# Mutational analysis of a nanobody against a Microbacterium FCD domain protein

The target is an FCD domain protein from Microbacterium, possibly represented here by a single domain. Its binding site is helical and mixes hydrophobic side chains with charged ones.

Target sequence: MEHGLVEVHRNGATRVAPLDFDQIRDAIALFGDSWIGSVRHAMPQIREDDVAYLVELTDDMSAAGQARDVLAYGVALRAIAIGFARLEGNALRESVIELLGPQIRRFTQRSGGAFDWTASERSTREIREAIVRRDAVQTRAALVILFDDVLPGVVDRTAARGR

Starting nanobody (VHH): QVQLVEYGGGSVQAGGYLRLSCVASGSISGIYLMGWYRQAPGKERELVASINVVGRTKYADSVKGRFTISRDNAKNTVYLQMNSLKPEDTAVYYCAAIEFLRSDPDYWGQGTQVTVSS

The predicted pose of the binder on its target:
Amino acid sequence: MEHGLVEVHRNGATRVAPLDFDQIRDAIALFGDSWIGSVRHAMPQIREDDVAYLVELTDDMSAAGQARDVLAYGVALRAIAIGFARLEGNALRESVIELLGPQIRRFTQRSGGAFDWTASERSTREIREAIVRRDAVQTRAALVILFDDVLPGVVDRTAARGR
Amino acid sequence: QVQLVEYGGGSVQAGGYLRLSCVASGSISGIYLMGWYRQAPGKERELVASINVVGRTKYADSVKGRFTISRDNAKNTVYLQMNSLKPEDTAVYYCAAIEFLRSDPDYWGQGTQVTVSS
Repeated sequence: MEHGLVEVHRNGATRVAPLDFDQIRDAIALFGDSWIGSVRHAMPQIREDDVAYLVELTDDMSAAGQARDVLAYGVALRAIAIGFARLEGNALRESVIELLGPQIRRFTQRSGGAFDWTASERSTREIREAIVRRDAVQTRAALVILFDDVLPGVVDRTAARGR
Repeated sequence: QVQLVEYGGGSVQAGGYLRLSCVASGSISGIYLMGWYRQAPGKERELVASINVVGRTKYADSVKGRFTISRDNAKNTVYLQMNSLKPEDTAVYYCAAIEFLRSDPDYWGQGTQVTVSS
């Protein structure tokens, strides 16, 4: 199974599957739920070195946003989520996040013009501040906004463009 | 958990070029940084080039402008393009990886010899 990105047509040809915006919305929701769920378990485990690594990735995410580089933004976002799963020590959650990677990559590759960089930058800043403070409540709140409002908005605008 | 396999070493004349590749396999989702180190006879292992998960790179001063590190996330592969090779670049080149939340390389390849003759 190729993570749902490859179809085999009846004539034997293999093609990249067309975008399924409902599937993309589901992947974003599951990714967000998985990350949000990890926060309360990861934060008690967090150390100063861990904060430094995660903050560096939020800085990379912010730089990607300033460059309007949707692919780098998505890579940084996924890396931060993996960091939380590793802090939690939950290999199954890490596997779920990794499984969703191809869906998120397809979305980011095709959604660049639909991104709300002001909202995305605000979310990145809020996540960074919450990590610095080791604040699980603030972290979850920032992630809820990102995954319930900001990223679904990008999907809706991408779908409206017919892409 | 993580295995690193180097390809592309060999012998070339000064001024020549080589391209090394490093394929990562195993539990790679936690790899934060990958890079190339080298060790010449009688010397300590030194960082040559590194690349993080978002593509940010670092280079040793001795190779800037001549070497380029890149990655292909779909293939879990990191490349080192080595141009304008000098005899001083002769060394065993090691692929290395640092796991997220770690500070030193956790995983090393077995090394590949690069020999540059004058």

Numbering is sequential along each chain rather than by an antibody scheme. All structures are computed, and changes in binding reflect a model's assessment of each interface, not measurements. Each trial mutates the best binder so far, called the template.

## G30Y + Y32L

In the binder's CDR1, G30 grazes target R86 and E94, while Y32 packs against target Y53 and L57. The predicted call is weaker binding. No reliable pose emerges, and the loss cannot be assigned to either the added or the removed ring.

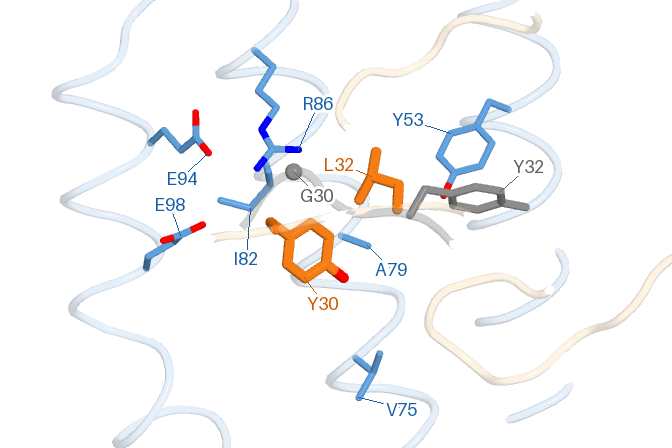
G30Y + Y32L near target Y53, I82 and R86, with old side chains gray, new ones orange and target residues blue. In every panel, a dashed line is a polar contact in that particular model; the discussion ignores those that don't recur across predictions.

## G30F + L101M

G30 has only its marginal contacts, and L101 in CDR3 rests on target Y53 and L87. This variant is predicted to bind better and becomes the template. F30 packs against target A79, I82 and R86, and M101 against target Y53, L54 and G83. Both plausibly cover more nonpolar surface, although their contributions are not separated.

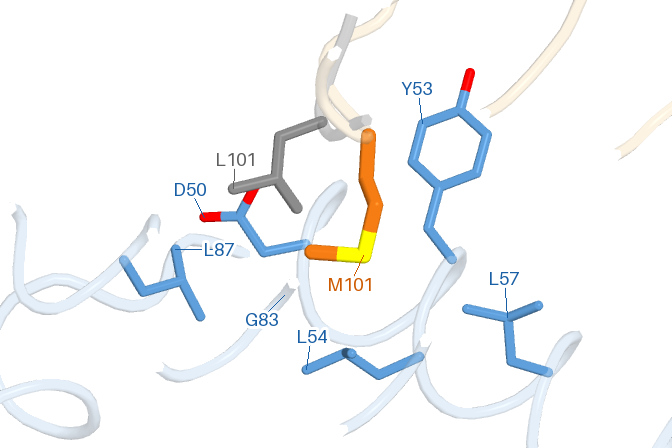
L101M among target Y53, L54, G83 and L87.

## F30L + R102L

F30 lies on target A79, I82 and R86; R102 in CDR3 forms a salt bridge with target D50, close to the like-charged target R47. With both replaced, binding is expected to fall sharply. The variant has no dependable pose, and losing either the ring or the charge could be responsible.

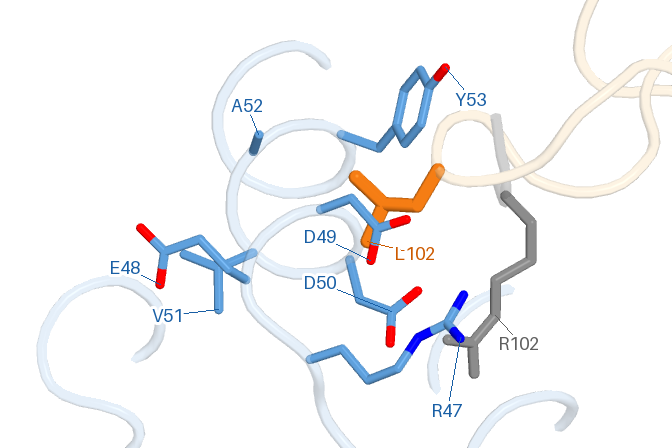
R102L overlaid on the template's pose, near target R47 and D50.

## S29N + R102Q

S29 in CDR1 only brushes target R86, while R102 pairs with target D50. The modelled verdict is weaker binding, again without a reliable pose. Both R102 replacements remove a positive charge, suggesting that the salt bridge matters, but neither is tested alone.

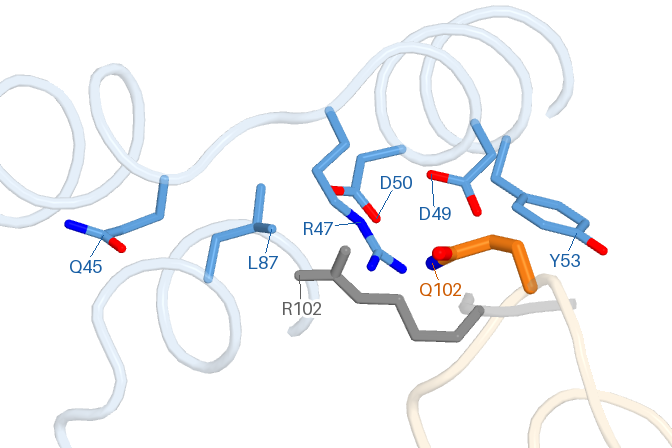
R102Q overlaid on the template's pose, near target R47, D49 and D50.

## F100Y

F100 in CDR3 packs against target R86 and L87. The tyrosine variant is predicted to bind far worse. The added hydroxyl may be hard to accommodate, though no convincing pose is available to show this.

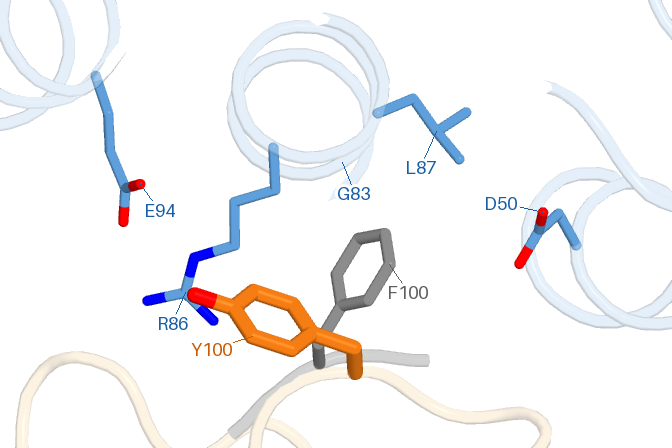
F100Y overlaid on the template's pose, near target R86 and L87.

## F100I + S103T

F100 lies against target R86 and L87, and S103 skims target D49 and Y53. Here binding is expected to increase, and the variant becomes the template. I100 packs on target A79 and I82, with a backbone hydrogen bond to target R86; T103 makes no consistent contact. A compact, branched side chain may suit this hydrophobic patch, but T103 could contribute indirectly.

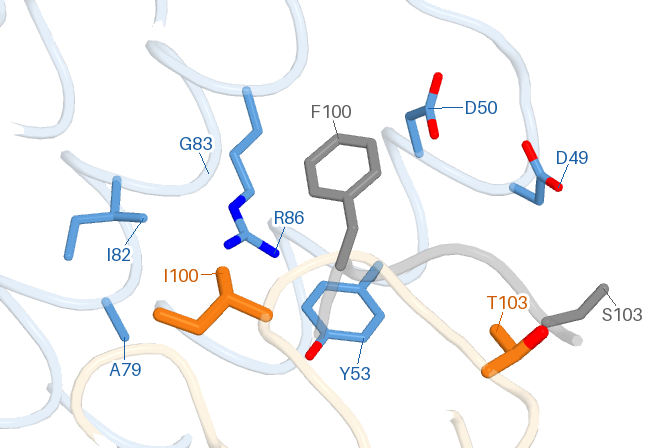
F100I + S103T with target Y53, A79, I82 and R86.

## V54A + M101A

V54 in CDR2 contacts target D60, A72, V75 and A76. M101 sits among target D50, Y53, L54, G83 and L87. The predicted call is much weaker binding. The binder shifts, leaving A54 on target D60 and A101 by target I82 and R86. Shortening both side chains probably removes packing that holds the loops in place.

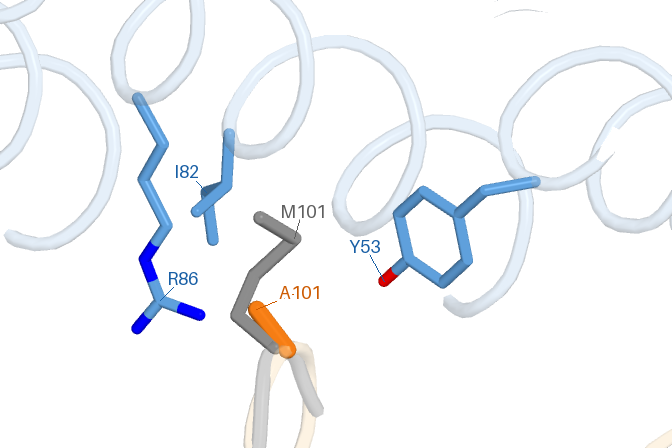
M101A near target Y53, I82 and R86, with the template overlaid on the new pose.

## S29D + E99Y

S29 now hydrogen-bonds to target R78 and E98, and E99 in CDR3 forms a salt bridge with target R86. This pair is predicted to bind worse. In a shifted pose, D29 pairs with target R105, while Y99 hardly reaches target R86. The new salt bridge apparently does not compensate for the contacts lost.

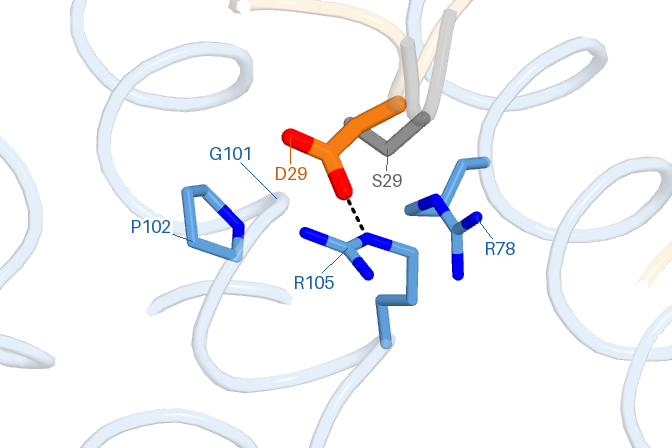
S29D near target R78, P102 and R105, with the template overlaid on the new pose.

## I100R

I100 packs on target A79 and I82. With arginine there, binding is expected to decrease. The pose moves and R100 only grazes target R86, consistent with a long cation fitting poorly on a nonpolar patch beside another arginine.

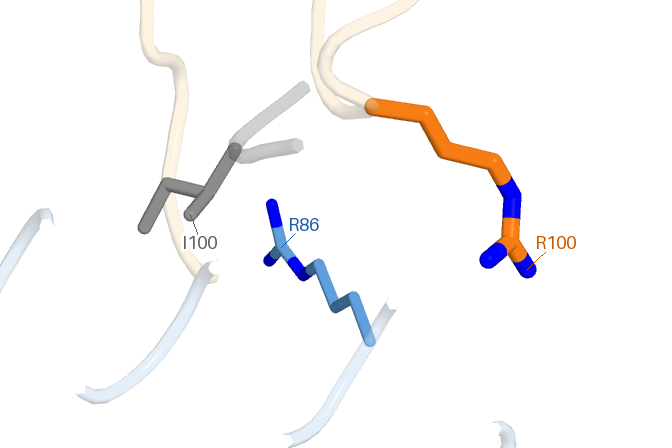
I100R near target R86, with the template overlaid on the new pose.

## V54M + M101I

V54 covers the patch around target V75 and A76, and M101 the one between target Y53 and L87. The modelled verdict is much weaker binding, with no trustworthy pose. Both replacements are hydrophobic, so length or branching probably matters in at least one position.

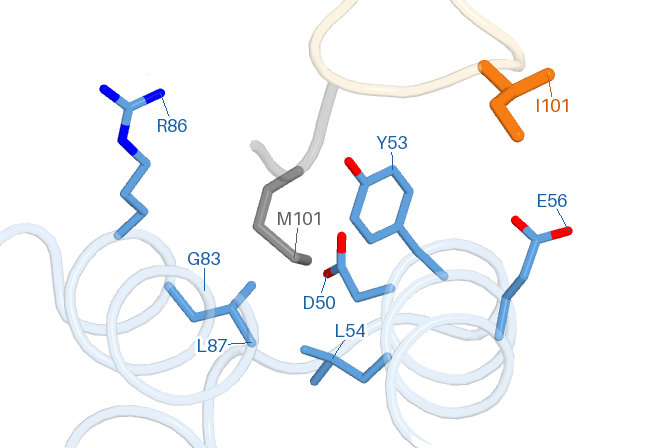
M101I overlaid on the template's pose, near target Y53, L54 and L87.

## I100D

I100 supplies nonpolar contact with target A79 and I82. The aspartate variant is predicted to bind worse. The binder shifts, and D100 gains a salt bridge to target R86 and a hydrogen bond to target Y53. Since either charge fares worse, hydrophobic packing seems more valuable here.

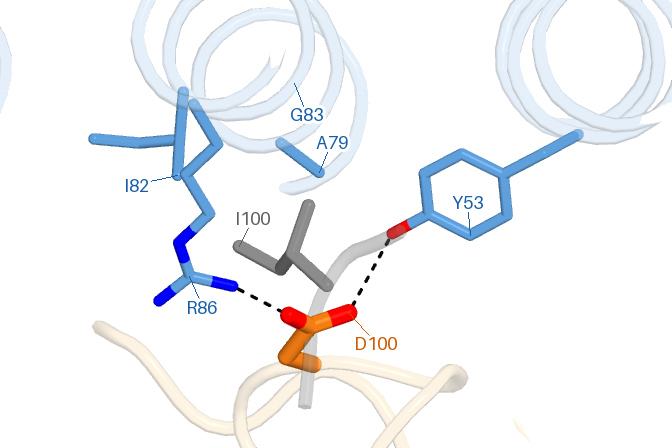
I100D with target Y53, A79, I82 and R86.

## F30G + M101L

F30 now touches target I82, R86, E94 and E98, while M101 remains between target Y53 and L87. Once both revert to their starting residues, binding is expected to decrease. G30 makes almost no contact, whereas L101 keeps most of the methionine's partners, except target D50. This hints that the ring matters more, without isolating it.

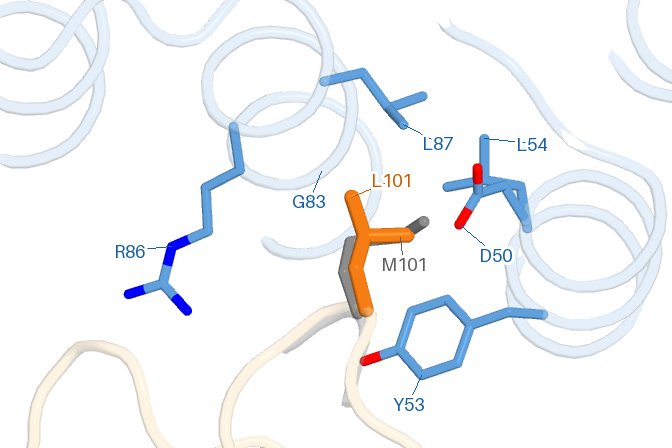
M101L among target D50, Y53, L54 and L87.

## L33D

L33 in CDR1 has no persistent contact with the target. The predicted call is much stronger binding, and the variant becomes the template. D33 hydrogen-bonds to target Y53, whose hydroxyl is a natural partner for a carboxylate. Binder I31 also settles onto target A79 and I82, while S29 loses its hydrogen bonds and F30 leaves target I82. The gain may therefore reflect a resettled loop as well as the new bond.

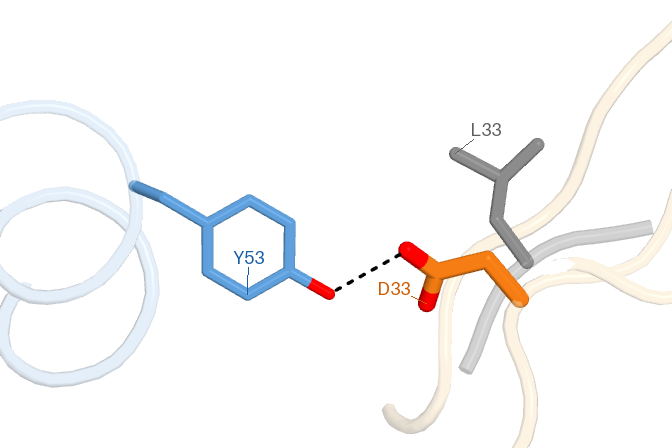
L33D beside target Y53.

## Y32N

Y32 no longer contacts the target consistently. The asparagine variant is predicted to bind about as well, and the template is retained. N32 takes over the hydrogen bond to target Y53 from D33; binder I31 loses its packing and S29 regains its hydrogen bonds. These exchanges appear to balance.

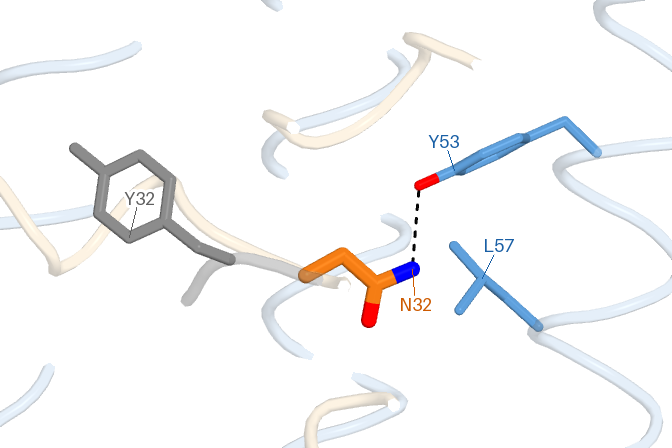
Y32N near target Y53 and L57.

## V53S

Binder V53, in CDR2, packs against target V75. With serine in its place, binding is expected to decrease. S53 only skims target V75 and A79, suggesting that a small polar group cannot replace the valine's hydrophobic contact.

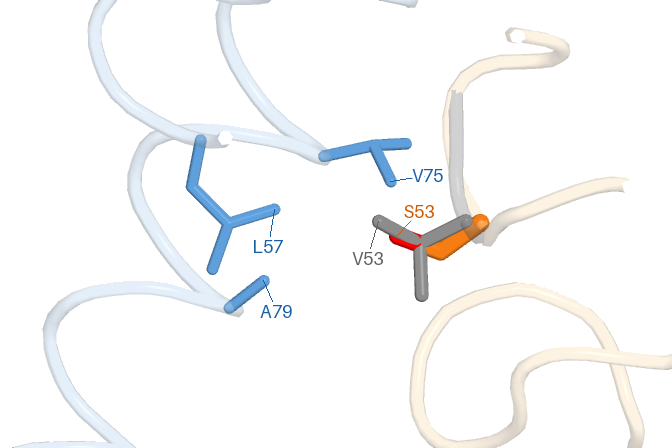
V53S near target L57, V75 and A79.

## I28L + E99S

I28 in CDR1 lightly touches target E98 and P102. E99 pairs with target R86, despite the nearby negative charge of target E94. The modelled verdict is weaker binding. L28 has no lasting contact, and S99 only brushes target R86. As with E99Y, the lost salt bridge is a plausible cause, though a second mutation accompanies it.

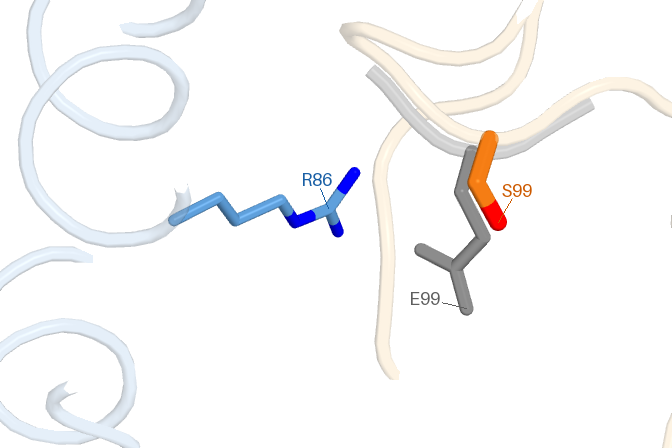
E99S beside target R86.

## What the target wants from a binder

The best design carries G30F + L33D + F100I + L101M + S103T. It is predicted to bind far better than the starting nanobody, with a confidently modelled interface.

Final sequence: QVQLVEYGGGSVQAGGYLRLSCVASGSISFIYDMGWYRQAPGKERELVASINVVGRTKYADSVKGRFTISRDNAKNTVYLQMNSLKPEDTAVYYCAAIEIMRTDPDYWGQGTQVTVSS

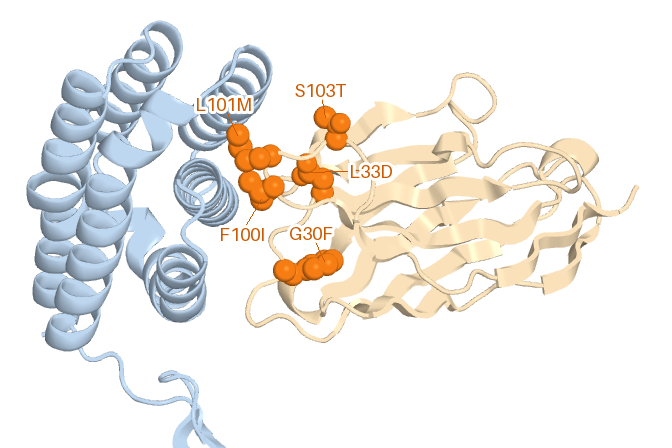
The final complex, with the target pale blue, the binder pale orange and side chains that differ from the start as orange spheres.

The predictions favor well-fitted hydrophobic side chains at the core. Binder V53 and V54 cover the area around target V75, I31 lies on target A79 and I82, I100 also meets target I82, and M101 lies between target Y53, L54 and L87. F30 appears useful earlier, although it is not a main contact in the final pose.

Around this core, the predictions favor complementary polar groups. Binder D33, the clearest single gain, hydrogen-bonds to target Y53, and E99 pairs with target R86. Binder N52 and R56 engage target D60, with R56 also reaching target E56, though neither is varied.

The predictions argue against tyrosine or a charge at binder position 100 and serine at 53. On the weaker evidence of paired mutations, they also discourage reshaping V54 and M101 or removing the charges of E99 and R102.